User: The target is the MoaD/ThiS family protein from Ignisphaera aggregans.

Target sequence: MNCIAKIKFLGRFKADVGFSSIDISIQGRTPIKSLLKELRQSYKTLSEVIDEDGTPRYDIMILINGVDINVVENLDELYIEDSDEILLVPITHGGSI

Starting antibody Fv, numbered sequentially along each chain: VH: EVQLQQSGGELAKPGASVKMSCKSSGYTFAFQATHWAKQAAGAGLEWIGYIIPLSGSTAYNAAFKGKATLAADKSSSTAYMAAAALTSEDSAVYYCARGLTSELSYWGQGTTLTVSS VL: DVLMTQAPLTLPVSLGDQASISCRSSQALLNSNGNNLLEWYLQKPGQSPALLIYKASNRASGVPDRFSGSGSGTDFTLKISRVEAEDLGVYYCFQNFYNPRTFGGGTKLEIK

Computed backbone of the complex, before any changes:
Amino acid sequence: MNCIAKIKFLGRFKADVGFSSIDISIQGRTPIKSLLKELRQSYKTLSEVIDEDGTPRYDIMILINGVDINVVENLDELYIEDSDEILLVPITHGGSI
Amino acid sequence: EVQLQQSGGELAKPGASVKMSCKSSGYTFAFQATHWAKQAAGAGLEWIGYIIPLSGSTAYNAAFKGKATLAADKSSSTAYMAAAALTSEDSAVYYCARGLTSELSYWGQGTTLTVSS
Amino acid sequence: DVLMTQAPLTLPVSLGDQASISCRSSQALLNSNGNNLLEWYLQKPGQSPALLIYKASNRASGVPDRFSGSGSGTDFTLKISRVEAEDLGVYYCFQNFYNPRTFGGGTKLEIK
């Protein structure tokens, strides 16, 4: 089976990345931190909101199938799978650049 | 601009091994499978397998299990194919390919392997 | 393995002719999203393959309107409405749904 997950970008992330979404190839399960590390490495706008170990900072919201990943106790045990939709949303904190 | 640059041609003796590379630029290497295909002289395309660099997941054509090994190095955006126990039947052009989604929009220029008798 | 059968193996044409190439799969290629994961590639002499059609009927970027793909399930067709010299080469269908992925045997489009 050909398995695909979709990453969607909102707000300034969409503008800076240059796409509203990208597809990623999935076979089985992929740790969310592996994806976030790679996104950080690939896009400067995301390197400002994701730490080197793949941990998101407070100024980004990440949803997997509509569920904020911050509700999960251990991010290291969170995976993405076939047909998952990952949404990246900037959080604006007034007066920030 | 997406580009796949393959390593140079190889001349090998029977029984040897070879490792060829496919360097990607202009896109996020880790997110899409890199596929490999073989084309012997005068023959059609034969799918070897793929690797998904983000997860390390692979799939192989059964005809190439034990013959070909696929690997990826995310830090250099390079996929590799190694072939072992070479015979004259391994003489071919080997292509890598990928896209921004699942279809193979971008192909390398091919690496020619010649296995002498 | 999914067997991909192309016909004809060789298609001699005059420039300006319509050409039609058939591809049949031993398994249906329609996925749960309603897409047929069938692709067409052209390999011009001395070149790498290049994508023409994906999802059975969508033209890849830069591919002229004279190329069209059709079909569903197990029967697929590539048509060229008016063959030009740059269209000569070998056409491959490819199923991108099942592992192992499989190519058709190729159809050589040539001047008669």
């Amino acid at each position: 089976m050909n398995c695909i997950a979709k990453i969607k970008f909102l707000g300034r992330f969409k503008a800076d990345v240059g796409f509203s979404s990208i597809d990623i190839s999935i076979q089985g399960r992929t740790p969310i931190k592996s994806l976030l590390k790679e996104l950080r490495q690939s896009y400067k706008t995301l390197s400002e909101v994701i730490d080197e170990d793949g941990t998101p900072r407070y100024d980004i919201m990440i949803l997997i199938n509509g569920v904020d990943i911050n509700v999960v106790e251990n991010l290291d045990e969170l995976y993405i799978e076939d047909s998952d939709e990952i949404l990246l949303v900037p959080i604006t904190h007034g007066g920030s650049i | 601009e997406v580009q796949l640059q393959q390593s140079g041609g190889e001349l090998a003796k029977p029984g040897a091994s070879v490792k060829m590379s496919c360097k990607s630029s202009g896109y996020t290497f880790a997110f899409q499978a890199t596929h490999w295909a073989k084309q012997a002289a005068g023959a059609g395309l034969e799918w070897i397998g793929y690797i998904i660099p983000l997860s390390g997941s692979t799939a192989y054509n059964a005809a190439f299990k034990g013959k070909a090994t696929l690997a990826a190095d995310k830090s250099s955006s390079t996929a590799y194919m190694a072939a072992a126990a070479l015979t004259s039947e391994d003489s071919a052009v080997y292509y890598c390919a990928r896209g921004l989604t699942s279809e193979l929009s971008y192909w390398g220029q091919g690496t020619t392997l010649t296995v002498s008798s | 393995d999914v067997l991909m059968t192309q016909a004809p193996l060789t298609l001699p044409v005059s420039l300006g002719d319509q050409a039609s190439i058939s591809c049949r799969s031993s398994q249906a290629l329609l996925n749960s999203n309603g897409n047929n994961l069938l692709e067409w590639y052209l390999q011009k002499p001395g070149q790498s393959p290049a994508l023409l059609i994906y999802k059975a009927s969508n033209r890849a970027s830069g591919v002229p309107d004279r190329f069209s793909g059709s079909g569903s399930g197990t029967d697929f067709t590539l048509k060229i409405s008016r063959v030009e010299a740059e269209d000569l080469g070998v056409y491959y269908c490819f199923q991108n749904f099942y592992n192992p992925r499989t190519f058709g045997g190729g159809t050589k489009l040539e001047i008669k």

Advisor: All structures and binding effects discussed here are computed predictions, not measurements.

User: Heavy I52 rests against target S25. Does I52D reduce affinity?

Advisor: Yes, predicted affinity falls sharply, and no reliable pose emerges. Aspartate probably pays a steep price for shedding water where isoleucine supplies nonpolar packing.

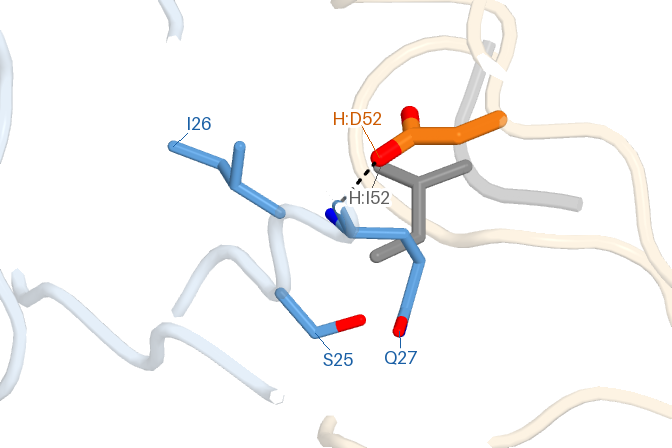
Heavy I52D near target S25, I26 and Q27, with the old side chain gray, the new one orange and target residues blue. Each close-up shows one of several predicted models, with close polar atoms joined by dashes; the text counts only contacts that most of the models share.

User: Heavy F31 nestles among target I22, I24, L35, E38 and L39, and its backbone hydrogen-bonds to that of S25. How do you rate F31D?

Advisor: Most likely very harmful. The model cannot place the antibody with confidence. A carboxylate seems ill suited to this largely hydrophobic pocket, especially beside the acidic target E38.

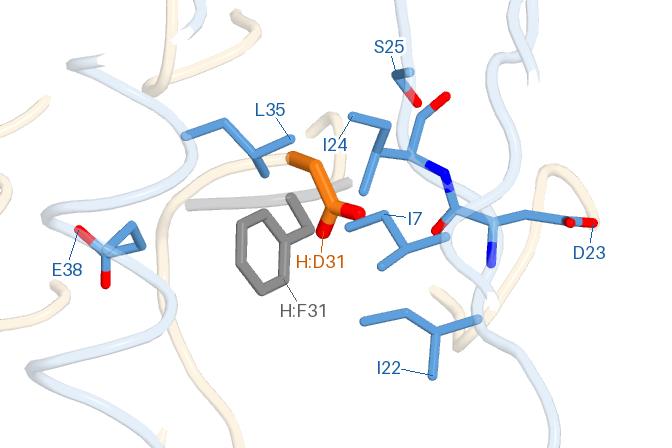
Heavy F31D overlaid on the baseline pose, near target I22, I24, L35 and E38.

User: Heavy Y50 hydrogen-bonds to target Q27. Does Y50L make a better or worse binder?

Advisor: A worse one, by prediction. Leucine hardly reaches Q27, although heavy I52 gains contact with target I26 and Q27. That extra packing apparently cannot replace tyrosine's reach and hydrogen bond.

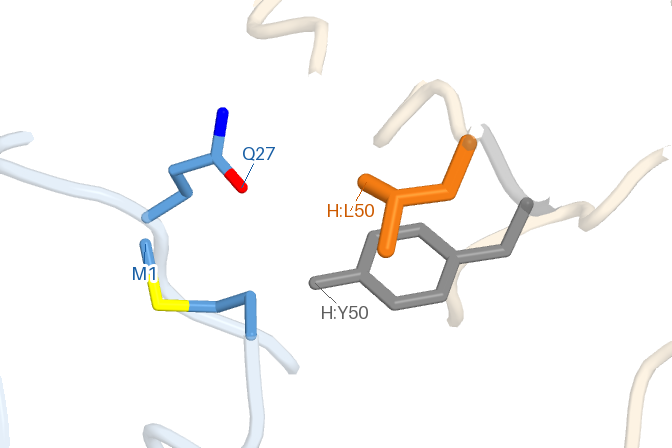
Heavy Y50L with target M1 and Q27.

User: Back at heavy F31 and its pocket, does F31N lower affinity?

Advisor: Yes, computed affinity drops steeply, with no dependable pose. Asparagine is neutral, so charge alone is unlikely to explain the aspartate result. Both are small, polar substitutes for an aromatic ring.

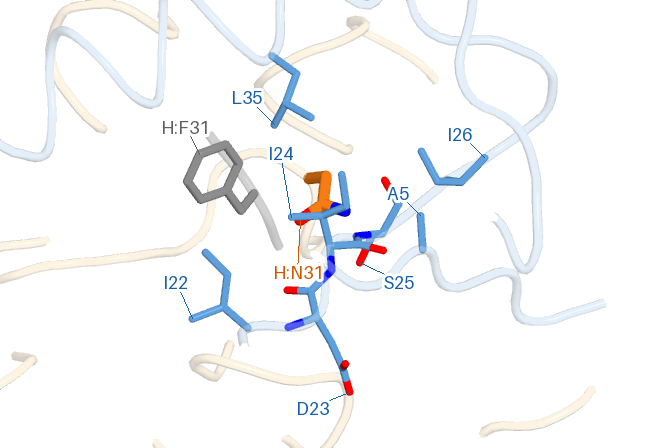
Heavy F31N overlaid on the baseline pose, near target I22, I24 and L35.

User: How would you rate heavy F31G, which removes that ring from the pocket altogether?

Advisor: Severely harmful, in all likelihood, and the binding mode is again uncertain. Glycine could still form the backbone bond to target S25, but presumably leaves the pocket empty and the loop more flexible.

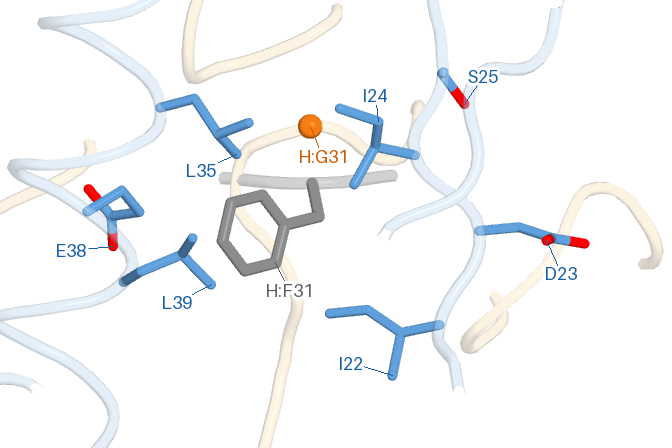
Heavy F31G overlaid on the baseline pose, near target I24, S25, L35 and L39.

User: Heavy S102 has no consistent target contact. Is the binder better or worse with S102R?

Advisor: It is predicted to be much worse. Arginine hydrogen-bonds to the backbone of target N2 and lies against N2 and I4, while heavy I52 picks up target I26. These gains do not explain the decline, though confining a long, charged side chain may be costly.

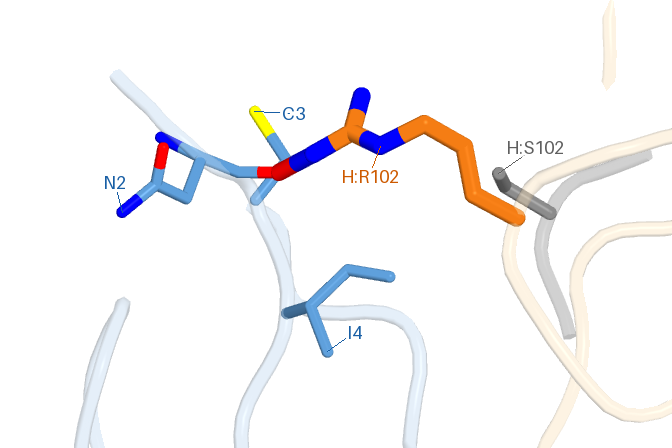
Heavy S102R beside target N2, C3 and I4.

User: Does heavy F31K, replacing the ring between the target's isoleucines and leucines, weaken binding?

Advisor: Yes, greatly, according to the prediction, which yields no trustworthy pose. Lysine has a long hydrocarbon stem, and target E38 is nearby, yet the pocket appears to need nonpolar bulk that none of these replacements supplies.

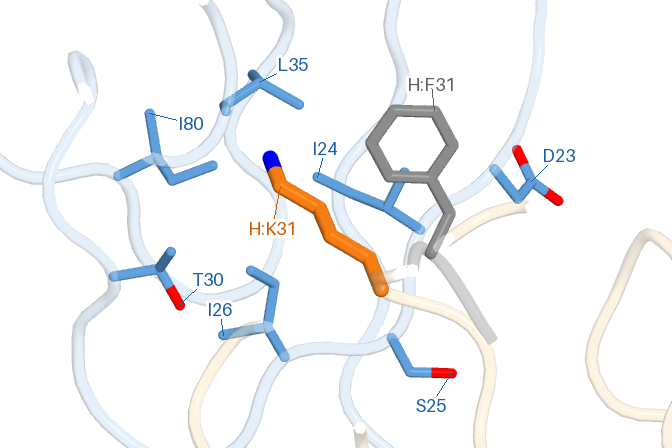
Heavy F31K overlaid on the baseline pose, near target I24, I26 and L35.

User: Heavy A30 touches target E38. What is your rating of A30F?

Advisor: Very harmful, most likely. No convincing complex is modelled. There may be too little room for a ring against the target helix carrying E38.

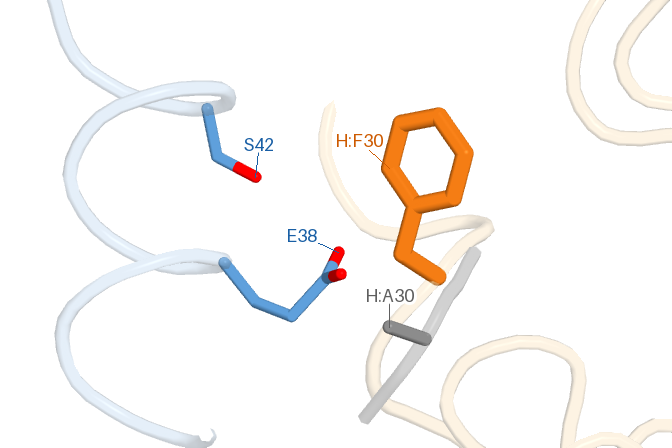
Heavy A30F near target E38 and S42.

User: And at that same contact with target E38, is heavy A30P better or worse?

Advisor: Better, by prediction, so this variant becomes the baseline. Proline keeps the E38 contact, heavy I52 gains target I26, and heavy Q32 loses its hydrogen bond to target S25. The compact ring may stiffen the loop in a shape that presents heavy F31 to its pocket.

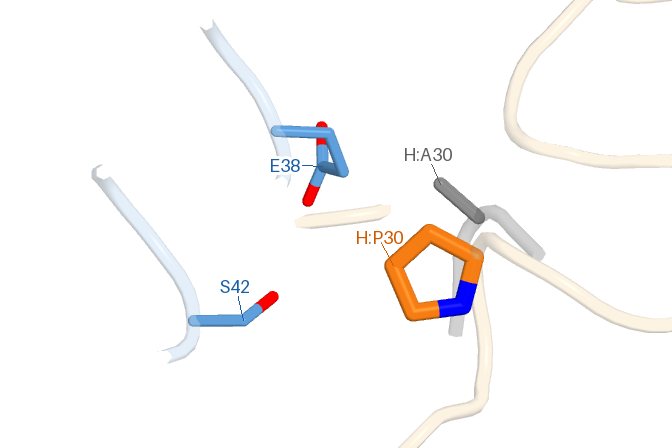
Heavy A30P near target E38 and S42.

User: Heavy P30 now sits against target E38. Does P30K reduce affinity?

Advisor: Yes, expected affinity plunges, and the pose is unresolved. Lysine could in principle pair with glutamate, but its length and the loss of proline's rigidity probably outweigh any attraction.

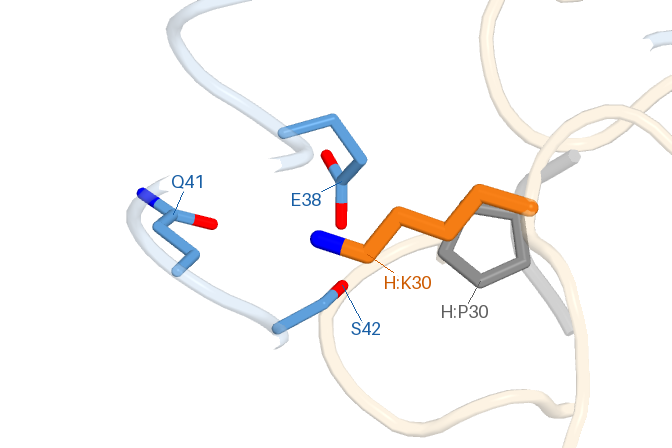
Heavy P30K overlaid on the baseline pose, near target E38, Q41 and S42.

User: The backbone of heavy A33 hydrogen-bonds to target S25. How does A33H rate?

Advisor: Strongly harmful, most likely, with no credible placement on the target. A backbone bond requires close approach, which histidine's bulk may prevent.

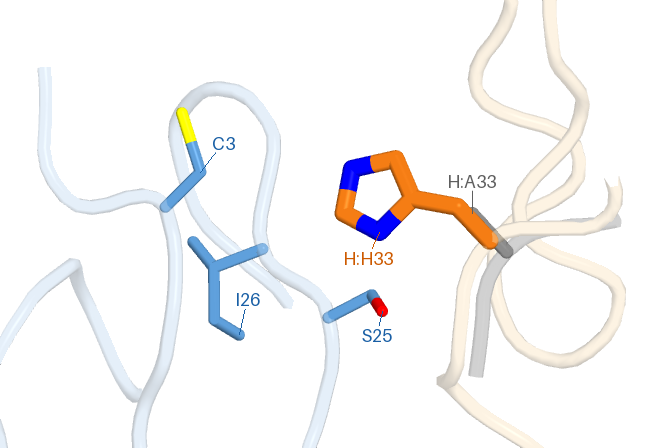
Heavy A33H overlaid on the baseline pose, near target C3, S25 and I26.

User: Light F97 leans on target M1. Does F97V make a better or worse binder?

Advisor: Neither; predicted binding stays comparable, and the baseline stands. Valine trades that packing for backbone hydrogen bonds with target M1 and N2. Light S32 also bonds to target D82, and light L37 touches N2. The target's N-terminus seems able to accommodate different arrangements.

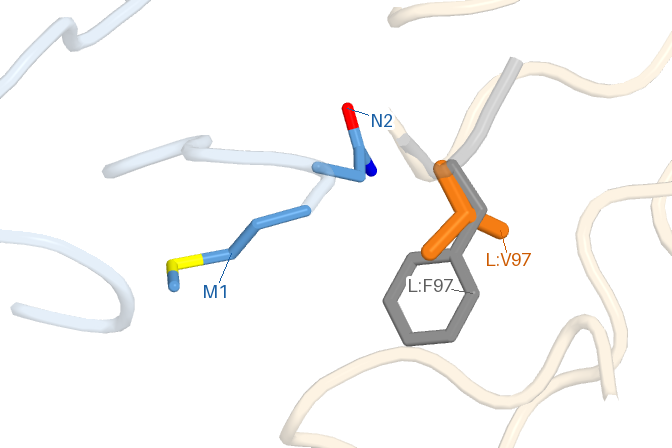
Light F97V beside target M1 and N2.

User: Heavy T101 lies against target D23. Does T101S cost affinity?

Advisor: No, predicted affinity rises, and this variant becomes the baseline, retaining heavy P30. Serine keeps the contact and adds a hydrogen bond to D23, while heavy Y27 gains target F19. Losing the methyl group may let the hydroxyl turn toward the aspartate.

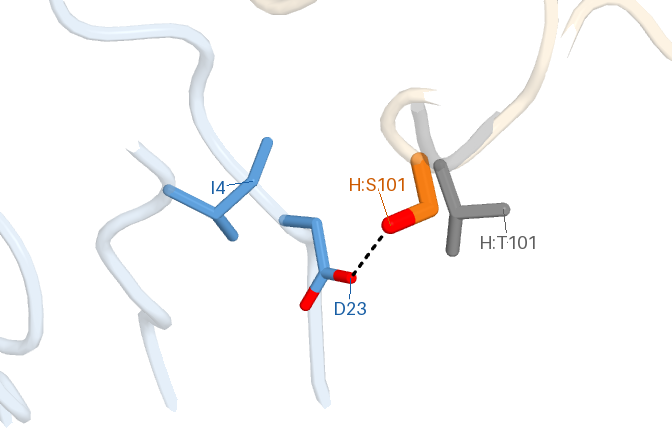
Heavy T101S near target I4 and D23.

User: In this baseline, light F97 touches target M1 and shares a backbone hydrogen bond with N2. How do you rate F97Y?

Advisor: Neutral, most likely, so it is not kept. Tyrosine preserves the M1 packing but lacks the N2 bond, and its hydroxyl finds no evident partner.

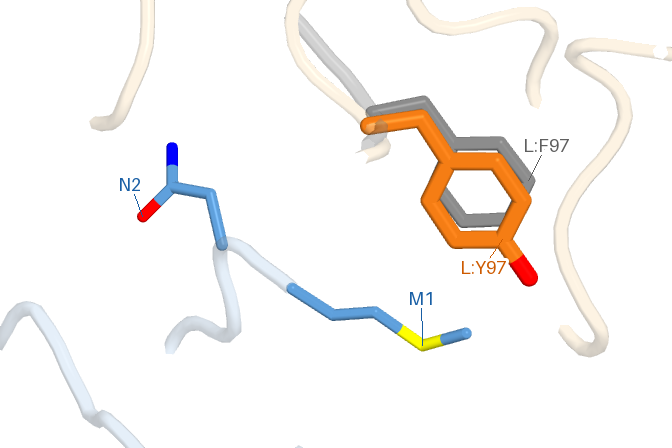
Light F97Y beside target M1 and N2.

User: With those same M1 and N2 contacts in play, is light F97L better or worse?

Advisor: Neither; modelled binding is similar, and phenylalanine stays. Leucine keeps the backbone bond to target N2 and gives up M1. Together with valine, this suggests the aromatic ring is dispensable here.

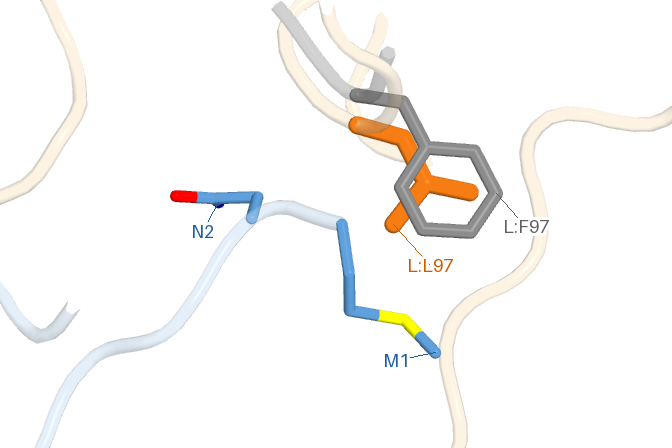
Light F97L beside target M1 and N2.

User: Heavy Q32 hydrogen-bonds to the backbone of target D23. Does Q32K lower affinity?

Advisor: Yes, computed affinity falls a long way. Lysine touches D23 without that bond, the antibody shifts, and heavy Y27 loses target F19. Glutamine's amide probably helps set the alignment, which an opposite charge near D23 does not ensure.

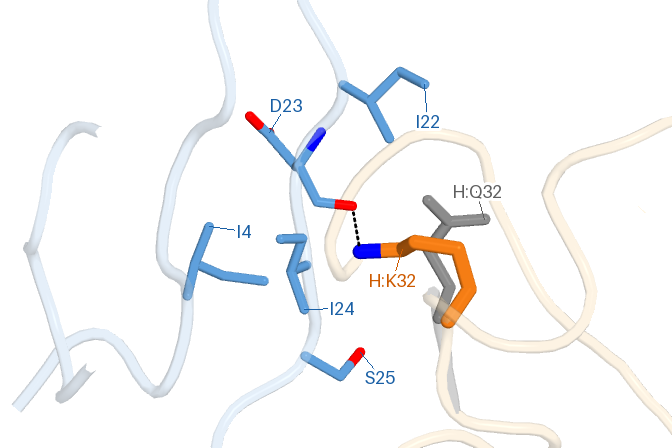
Heavy Q32K near target I22, D23, I24 and S25.

User: Returning to heavy A33 and its backbone bond to target S25, how does A33P rate?

Advisor: Very harmful, most likely, and no pose is well supported. Proline lacks a backbone NH and restricts the chain's shape. Like histidine, though by different means, it may disrupt the close fit to S25.

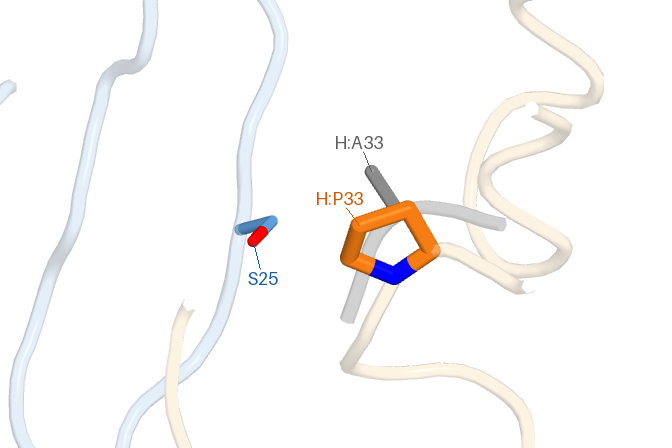
Heavy A33P near target S25.

User: Does replacing heavy P30, against target E38, through P30T give a better or worse binder?

Advisor: A far worse one, by prediction. Threonine touches E38 and even hydrogen-bonds to it, but heavy T28 loses target I22. Since alanine is tolerated, lost rigidity is unlikely to be the whole reason; a branched side chain may displace the loop.

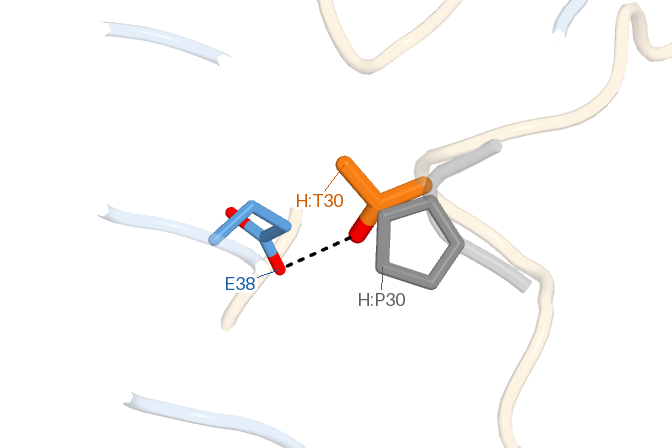
Heavy P30T beside target E38.

User: Which design comes out best, and what does this target want?

Advisor: The best carries heavy A30P+T101S. It is predicted to bind far better than the start, with a confidently modelled interface.

Final sequence: VH: EVQLQQSGGELAKPGASVKMSCKSSGYTFPFQATHWAKQAAGAGLEWIGYIIPLSGSTAYNAAFKGKATLAADKSSSTAYMAAAALTSEDSAVYYCARGLSSELSYWGQGTTLTVSS VL: DVLMTQAPLTLPVSLGDQASISCRSSQALLNSNGNNLLEWYLQKPGQSPALLIYKASNRASGVPDRFSGSGSGTDFTLKISRVEAEDLGVYYCFQNFYNPRTFGGGTKLEIK

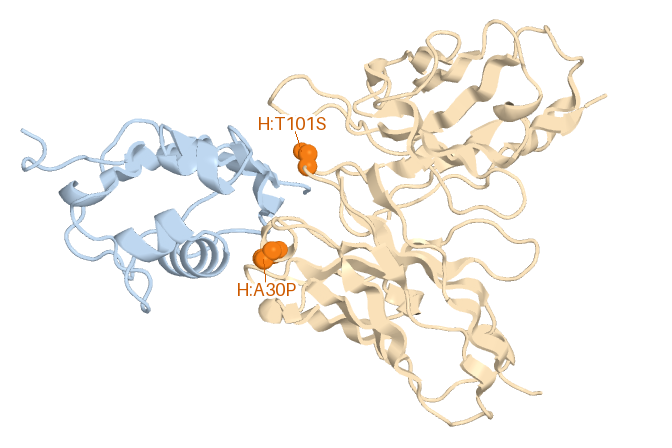
The final complex, with the target pale blue, the binder pale orange and side chains that differ from the start as orange spheres.

The predictions favor an interface led by the heavy chain. Its F31 supplies aromatic bulk among target I22, I24, L35, E38 and L39. Around it, they prefer compact proline at heavy 30, glutamine at 32 for the target D23 backbone, and alanine at 33 for close approach to target S25. Heavy Y50 offers a hydrogen bond to target Q27, heavy I52 gives nonpolar packing on S25 and I26, and small serines suit heavy 101, bonding to D23, and 102, beside N2 and I4. Light 97 tolerates valine, leucine or tyrosine.

They disfavor polar residues or glycine at heavy 31, long or branched side chains at 30, histidine or proline at 33, and leucine at 50. Every charged replacement tried, at heavy 30, 31, 32, 52 and 102, is predicted to weaken binding greatly, even where it adds contacts.